User: The target is the beta domain region of a bacterial DNA polymerase. How can a minibinder cover a site where exposed hydrophobic side chains lie among both acids and arginines?

The target sequence is: MVKKIDSRVKNTIMEYISKLKKEINVIDVYLFGSYAKGNYHNDSDIDIAVISDQFKGDCIEDRLLLMRLRRDIDLRIEPHPFRPEDFTDEDPFVKEIKEYGIRIPF

The starting binder is: MSERNKRAARRTARRLIENEDDRNAILAAVDASDPKGLAAALKVVARGEIAKGNMPKLRKIVTVLLRAIEQGLMAIEAQQ

Here is the predicted structure of the unmutated complex.
């Protein structure tokens, strides 16, 4: 069963993805956390996993890039960068994102 | 940096950063409200955790501390 995402949240995510695609090759995007579960409130982070083969693997620099790109869109966005080789079920965090998150088509 | 983000950063550093010198550098930068110093100290912690392969712990540390760092950097930009 596909979970329904608030249309305003979905629009914000799509705007963010459009901006990301201008800077990096976006392979996949997942919404997870409270917005994927439906138990969010106005102050909740919008947790977004971004998979790209162009991330350098430096978790600080890759995340700072993603955080900069959301500043003029929605500061609630909490981005989580992954290289494809790191986005595997061996990482319990990734397994949870894949099982309980919502893959965002673009 | 907001007091909420400072409290979260201190709690995270005390719970998850085992190296005393690294932990103290993080705490000092938080107490000084110094986002650039905090970023520099975080890079040292990250290098160590990556070398150990401890990615889940590092991800939690980075999530909390980068939120504080970005808030601090944005506040500095707004005052210029």
């Amino acid at each position: 069963m596909v979970k329904k995402i608030d249309s305003r949240v979905k629009n914000t995510i799509m705007e963010y993805i459009s901006k990301l695609k201008k800077e990096i090759n976006v392979i996949d995007v997942y919404l997870f956390g409270s917005y994927a579960k439906g138990n969010y409130h106005n102050d909740s982070d919008i947790d977004i996993a971004v998979i790209s083969d162009q991330f350098k693997g430096d978790c600080i620099e890759d995340r700072l890039l993603l955080m900069r790109l959301r500043r003029d869109i929605d500061l609630r966005i909490e981005p989580h960068p992954f290289r494809p080789e790191d986005f595997t079920d061996e990482d319990p965090f990734v397994k949870e994102i894949k099982e309980y998150g919502i893959r965002i088509p673009f | 940096m907001s007091e909420r983000n400072k409290r979260a950063a201190r709690r995270t550093a005390r719970r998850l950063i085992e190296n005393e010198d690294d932990r103290n550098a993080i705490l000092a930068a938080v107490d000084a409200s110094d986002p650039k110093g905090l970023a520099a100290a975080l890079k040292v912690v990250a290098r160590g955790e990556i070398a150990k392969g401890n990615m889940p712990k590092l991800r939690k540390i980075v999530t909390v501390l980068l939120r504080a760092i970005e808030q601090g950097l944005m506040a500095i930009e707004a005052q210029q």

Advisor: It has to bury the hydrophobic surface while accommodating charges of both signs, which are costly to remove from water unpaired. The structures and binding effects here are all predictions, so experiments might show something different.

User: What does N19D do in the binder?

Advisor: It is expected to make little difference. Neither side chain at this loop position keeps contact with the target, and the start remains the best design so far.

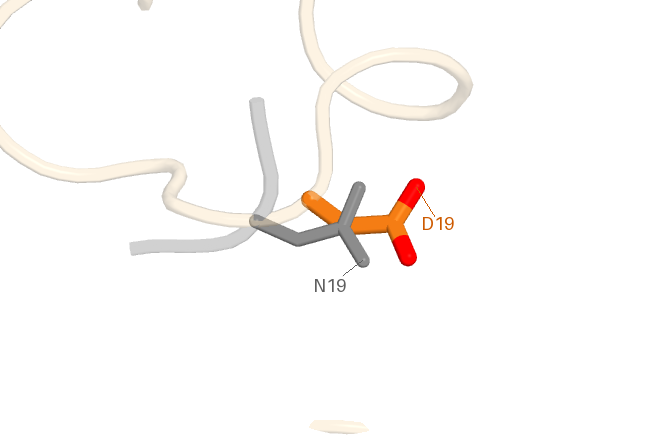
N19D is shown with no target residue near enough to draw; close-ups use gray for the old side chain, orange for the new and blue for the target. Throughout, dashed lines are the polar contacts of just the one model drawn; the description keeps to bonds found in a majority of the models.

User: And L58V?

Advisor: Predicted binding stays about level, so L58 remains. It sits in helix 4, which supplies much of the interface, but neither leucine nor valine here steadily touches the target.

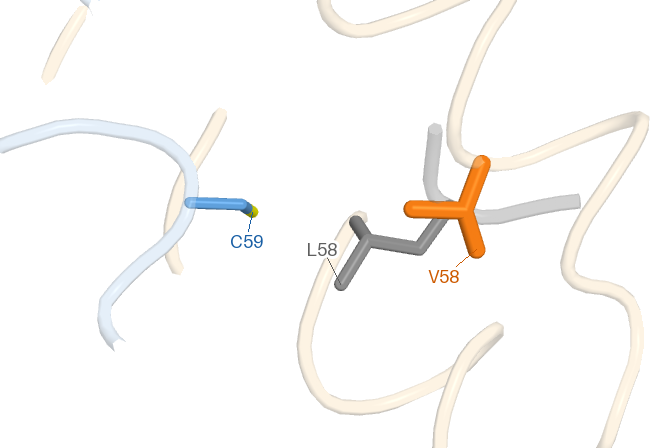
L58V is shown with target C59.

User: What about L42Q?

Advisor: This edit is expected to hurt badly. In helix 3, L42 rests against target I60, whereas the glutamine variant cannot be placed reliably on the target. A polar amide is probably a poor cover for isoleucine.

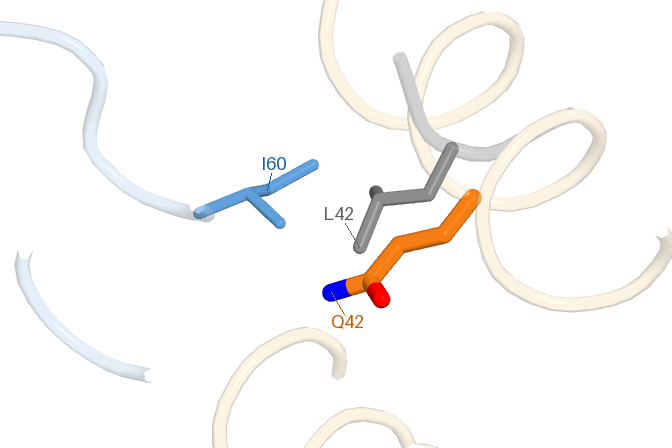
L42Q appears beside target I60.

User: Next door, what happens with K43V?

Advisor: Valine is expected to hurt. K43 lies against target I60 and forms a salt bridge with target E61; with valine, the bound arrangement is uncertain. A short, branched side chain may lack the reach, and it generally suits helices less well.

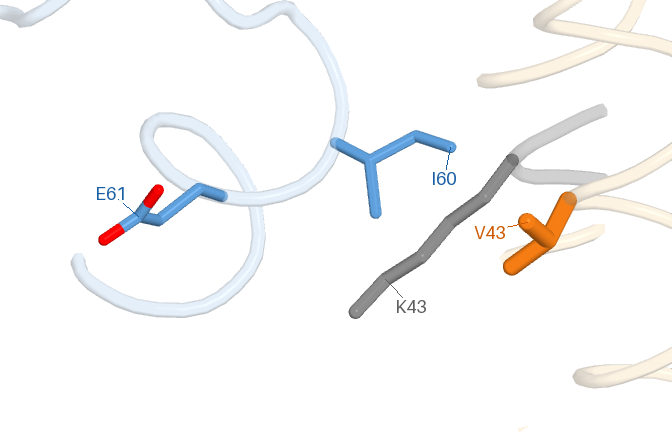
K43V is drawn with target I60 and E61.

User: How does R67K fare?

Advisor: Little change is expected, and R67 stays. This helix 4 arginine pairs with target D45 and E78, while lysine keeps only the D45 bridge. That suggests the second bridge adds little.

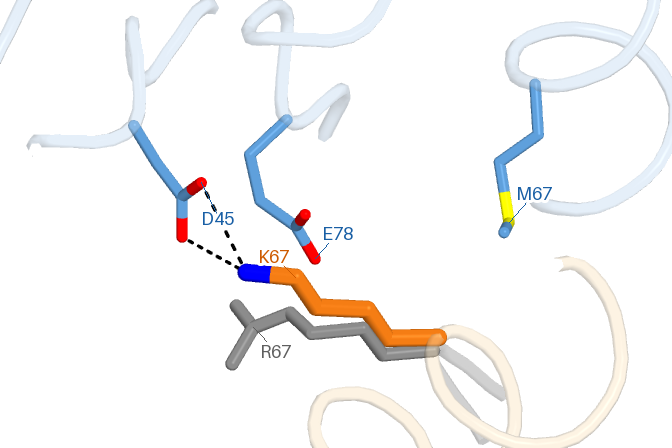
R67K is shown with target D45, M67 and E78.

User: What about E70K?

Advisor: Reversing this charge is expected to hurt greatly. Binder E70, in helix 4, touches target M67 and forms salt bridges with target R70 and R71. Lysine yields no dependable model of the complex, plausibly because those arginines repel it.

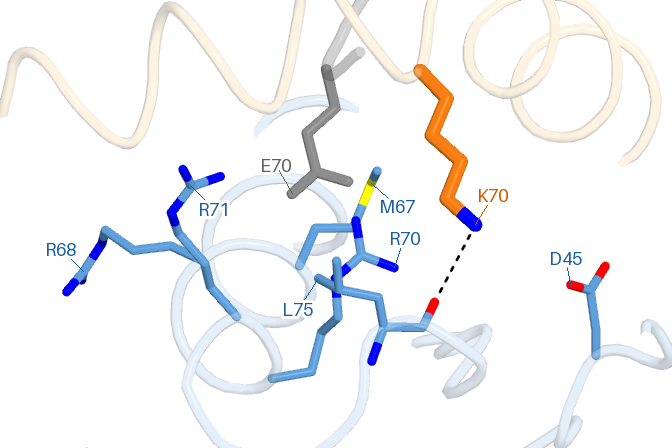
E70K appears among target residues including M67, R68, R70 and R71.

User: And E70D?

Advisor: It is expected to help greatly, making this variant the best design so far. Aspartate keeps the same target partners: M67, R70 and R71. Elsewhere, binder K43 gains packing against target E61, and binder R59 loses its bridge to target D91. The shorter acid may let the helices seat better, though the contacts alone do not explain so large a gain.

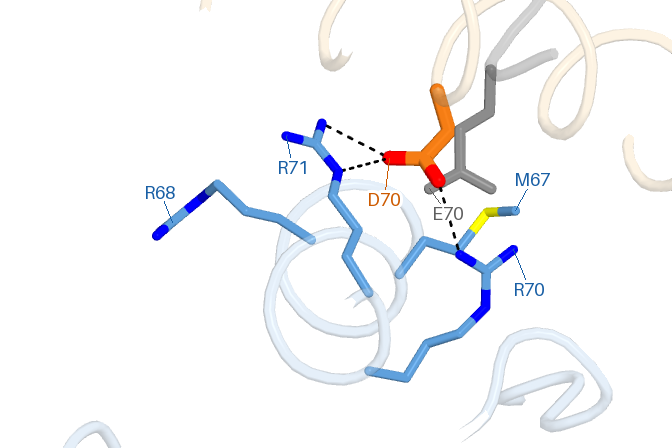
E70D is drawn with target M67, R68, R70 and R71.

User: From that design, what does D70V do?

Advisor: Expect it to hurt severely. Where aspartate pairs with target R70 and R71, valine offers no charge, and its variant has no convincing placement. A small side chain alone is apparently not enough.

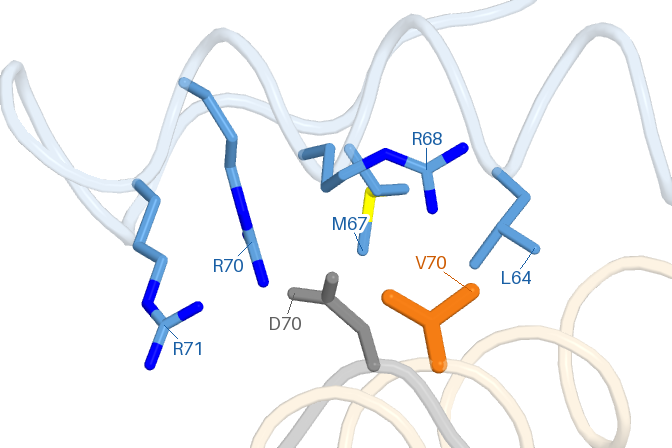
D70V is shown with target L64, M67, R68, R70 and R71.

User: What about M74Q?

Advisor: Glutamine is expected to help, and it joins D70 in the best design so far. Both old and new side chains lean on target R71 from helix 4. A polar amide may suit that charged neighbor better than methionine does, although no new bond appears.

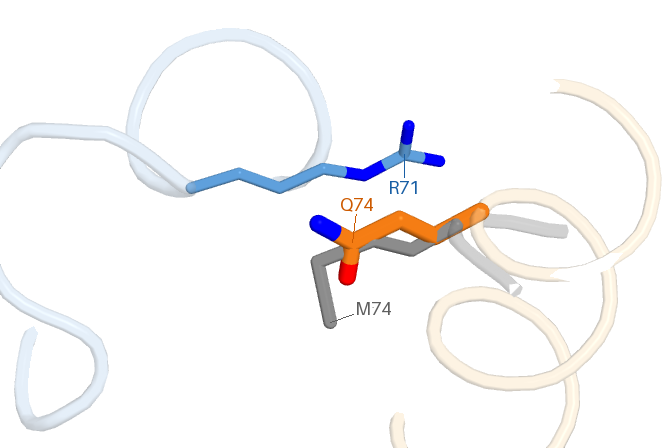
M74Q appears beside target R71.

User: How does N19D behave in this background?

Advisor: Again the expected effect is negligible, so N19 stays. The loop residue has no lasting target contact as either amide or acid.

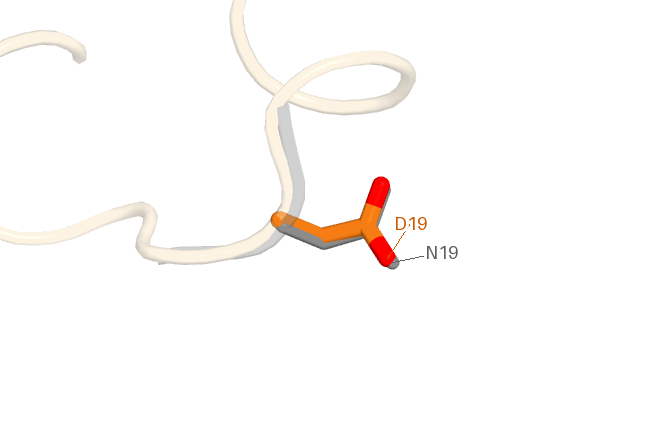
N19D is shown with no target residue within drawing range.

User: And L73F?

Advisor: This edit is expected to hurt. Leucine and phenylalanine at this helix 4 position both only graze target R71, so the contacts leave the loss unexplained.

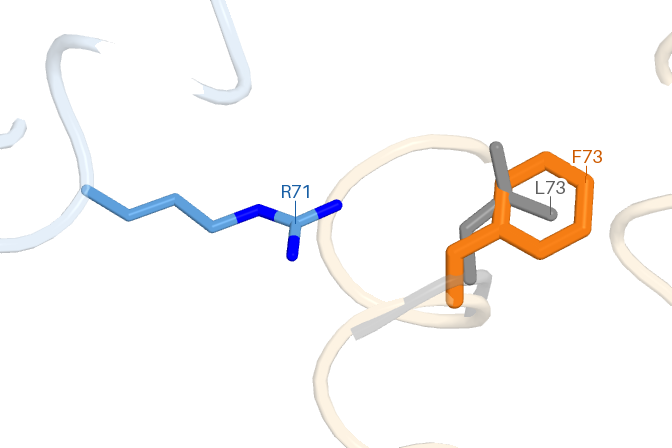
L73F is drawn with target R71.

User: What does D70H do?

Advisor: Histidine is expected to hurt a great deal. The modelled complex becomes unreliable, probably because a mostly neutral ring cannot replace aspartate's salt bridges to target R70 and R71.

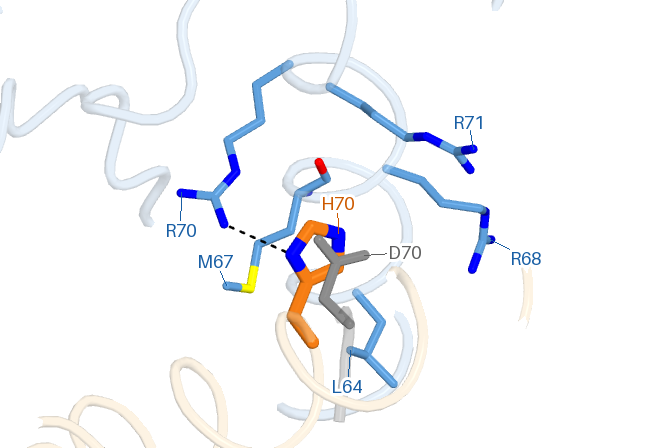
D70H appears with target L64, M67, R68, R70 and R71.

User: What about A39K?

Advisor: It is expected to help, and the best design so far now carries it. Alanine in helix 3 makes no consistent target contact, whereas lysine reaches target I60, E61 and L64 and forms a salt bridge with E61. The gain likely comes from a long hydrocarbon stem covering hydrophobic surface while its charged tip meets the acid.

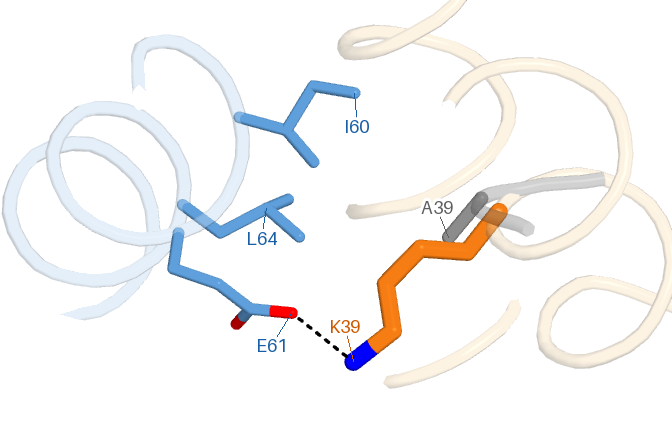
A39K is shown with target I60, E61 and L64.

User: And D70Y?

Advisor: Tyrosine is expected to hurt sharply. It lies against target L64, M67 and R68 but gives up the bridges to target R70 and R71. Binder K39 also loses packing on target I60 and E61, and binder L66 on target M67, although binder R59 regains its bridge to target D91. The bulky ring seems to disturb the surrounding fit as well as removing the charge.

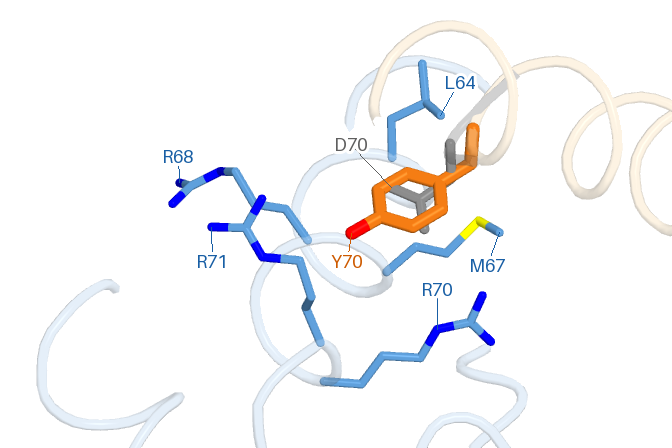
D70Y is drawn with target L64, M67, R68, R70 and R71.

User: How does Q74E fare?

Advisor: No appreciable change is expected, so Q74 stays. Glutamate rests on target R71 as glutamine does, without forming a salt bridge. Polarity may matter more here than charge.

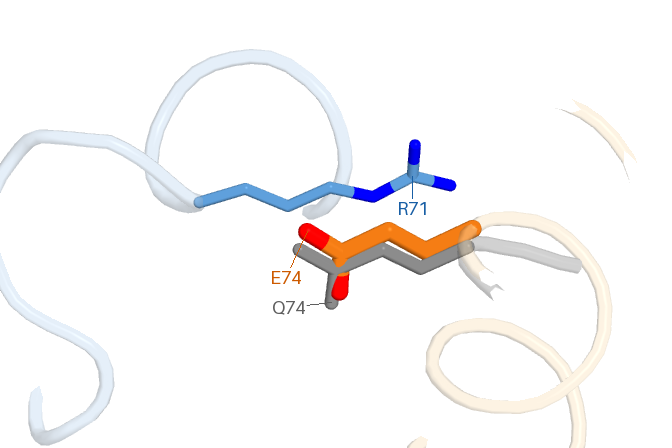
Q74E appears beside target R71.

User: What about K43E?

Advisor: Predicted binding is about the same, and K43 is retained. Glutamate still touches target I60, but trades the packing and salt bridge with target E61 for a close like charge; binder K39 also stops packing on E61. Since valine is expected to hurt here, length may count more than charge, though that variant lacks K39 and the other retained edits.

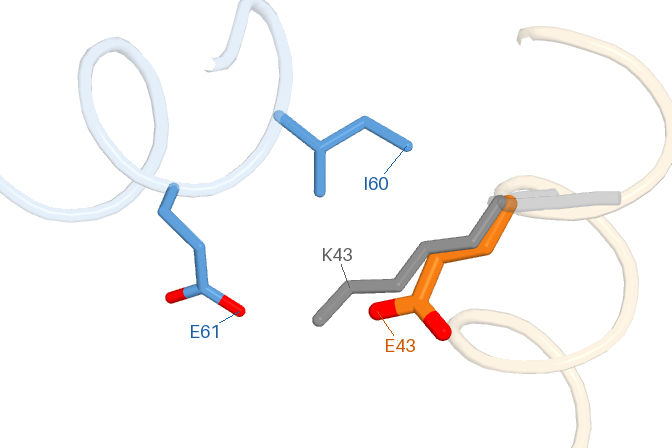
K43E is shown with target I60 and E61.

User: Which design comes out best overall?

Advisor: The one combining A39K, E70D and M74Q. It is predicted to bind far better than the start, with a confidently modelled interface.

Its sequence is: MSERNKRAARRTARRLIENEDDRNAILAAVDASDPKGLKAALKVVARGEIAKGNMPKLRKIVTVLLRAIDQGLQAIEAQQ

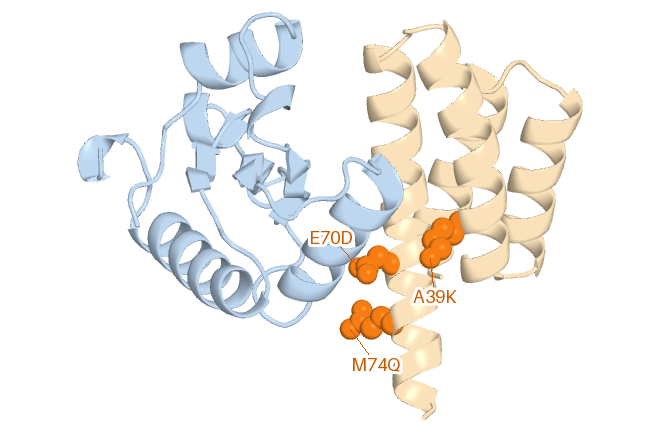
The whole complex shows the target in pale blue and the binder in pale orange, with the A39K, E70D and M74Q side chains as orange spheres.

User: What does this target want from a binder?

Advisor: The predictions favor a hydrophobic center bordered by matched charges. Binder L42 covers target I60, binder L66 spans target I60, R63, L64 and M67, and binder I69 meets target L64. Binder V62 packs against target R63, to which binder T63 hydrogen-bonds, and binder R59 rests on target F93. Of these binder positions, only 42 is probed by an edit.

Facing target R70 and R71, the strongest predicted preference is for an acid at binder position 70, with aspartate well ahead of glutamate. A polar residue is favored at binder 74, and binder E77 also bridges to target R71. Near target I60 and E61, the predictions favor lysine at binder 39 and a long side chain at 43. At binder 67, either arginine or lysine serves to pair with target D45.

On the binder, they disfavor glutamine at 42, valine at 43, phenylalanine at 73 and, across every replacement tried, losing the negative charge at 70.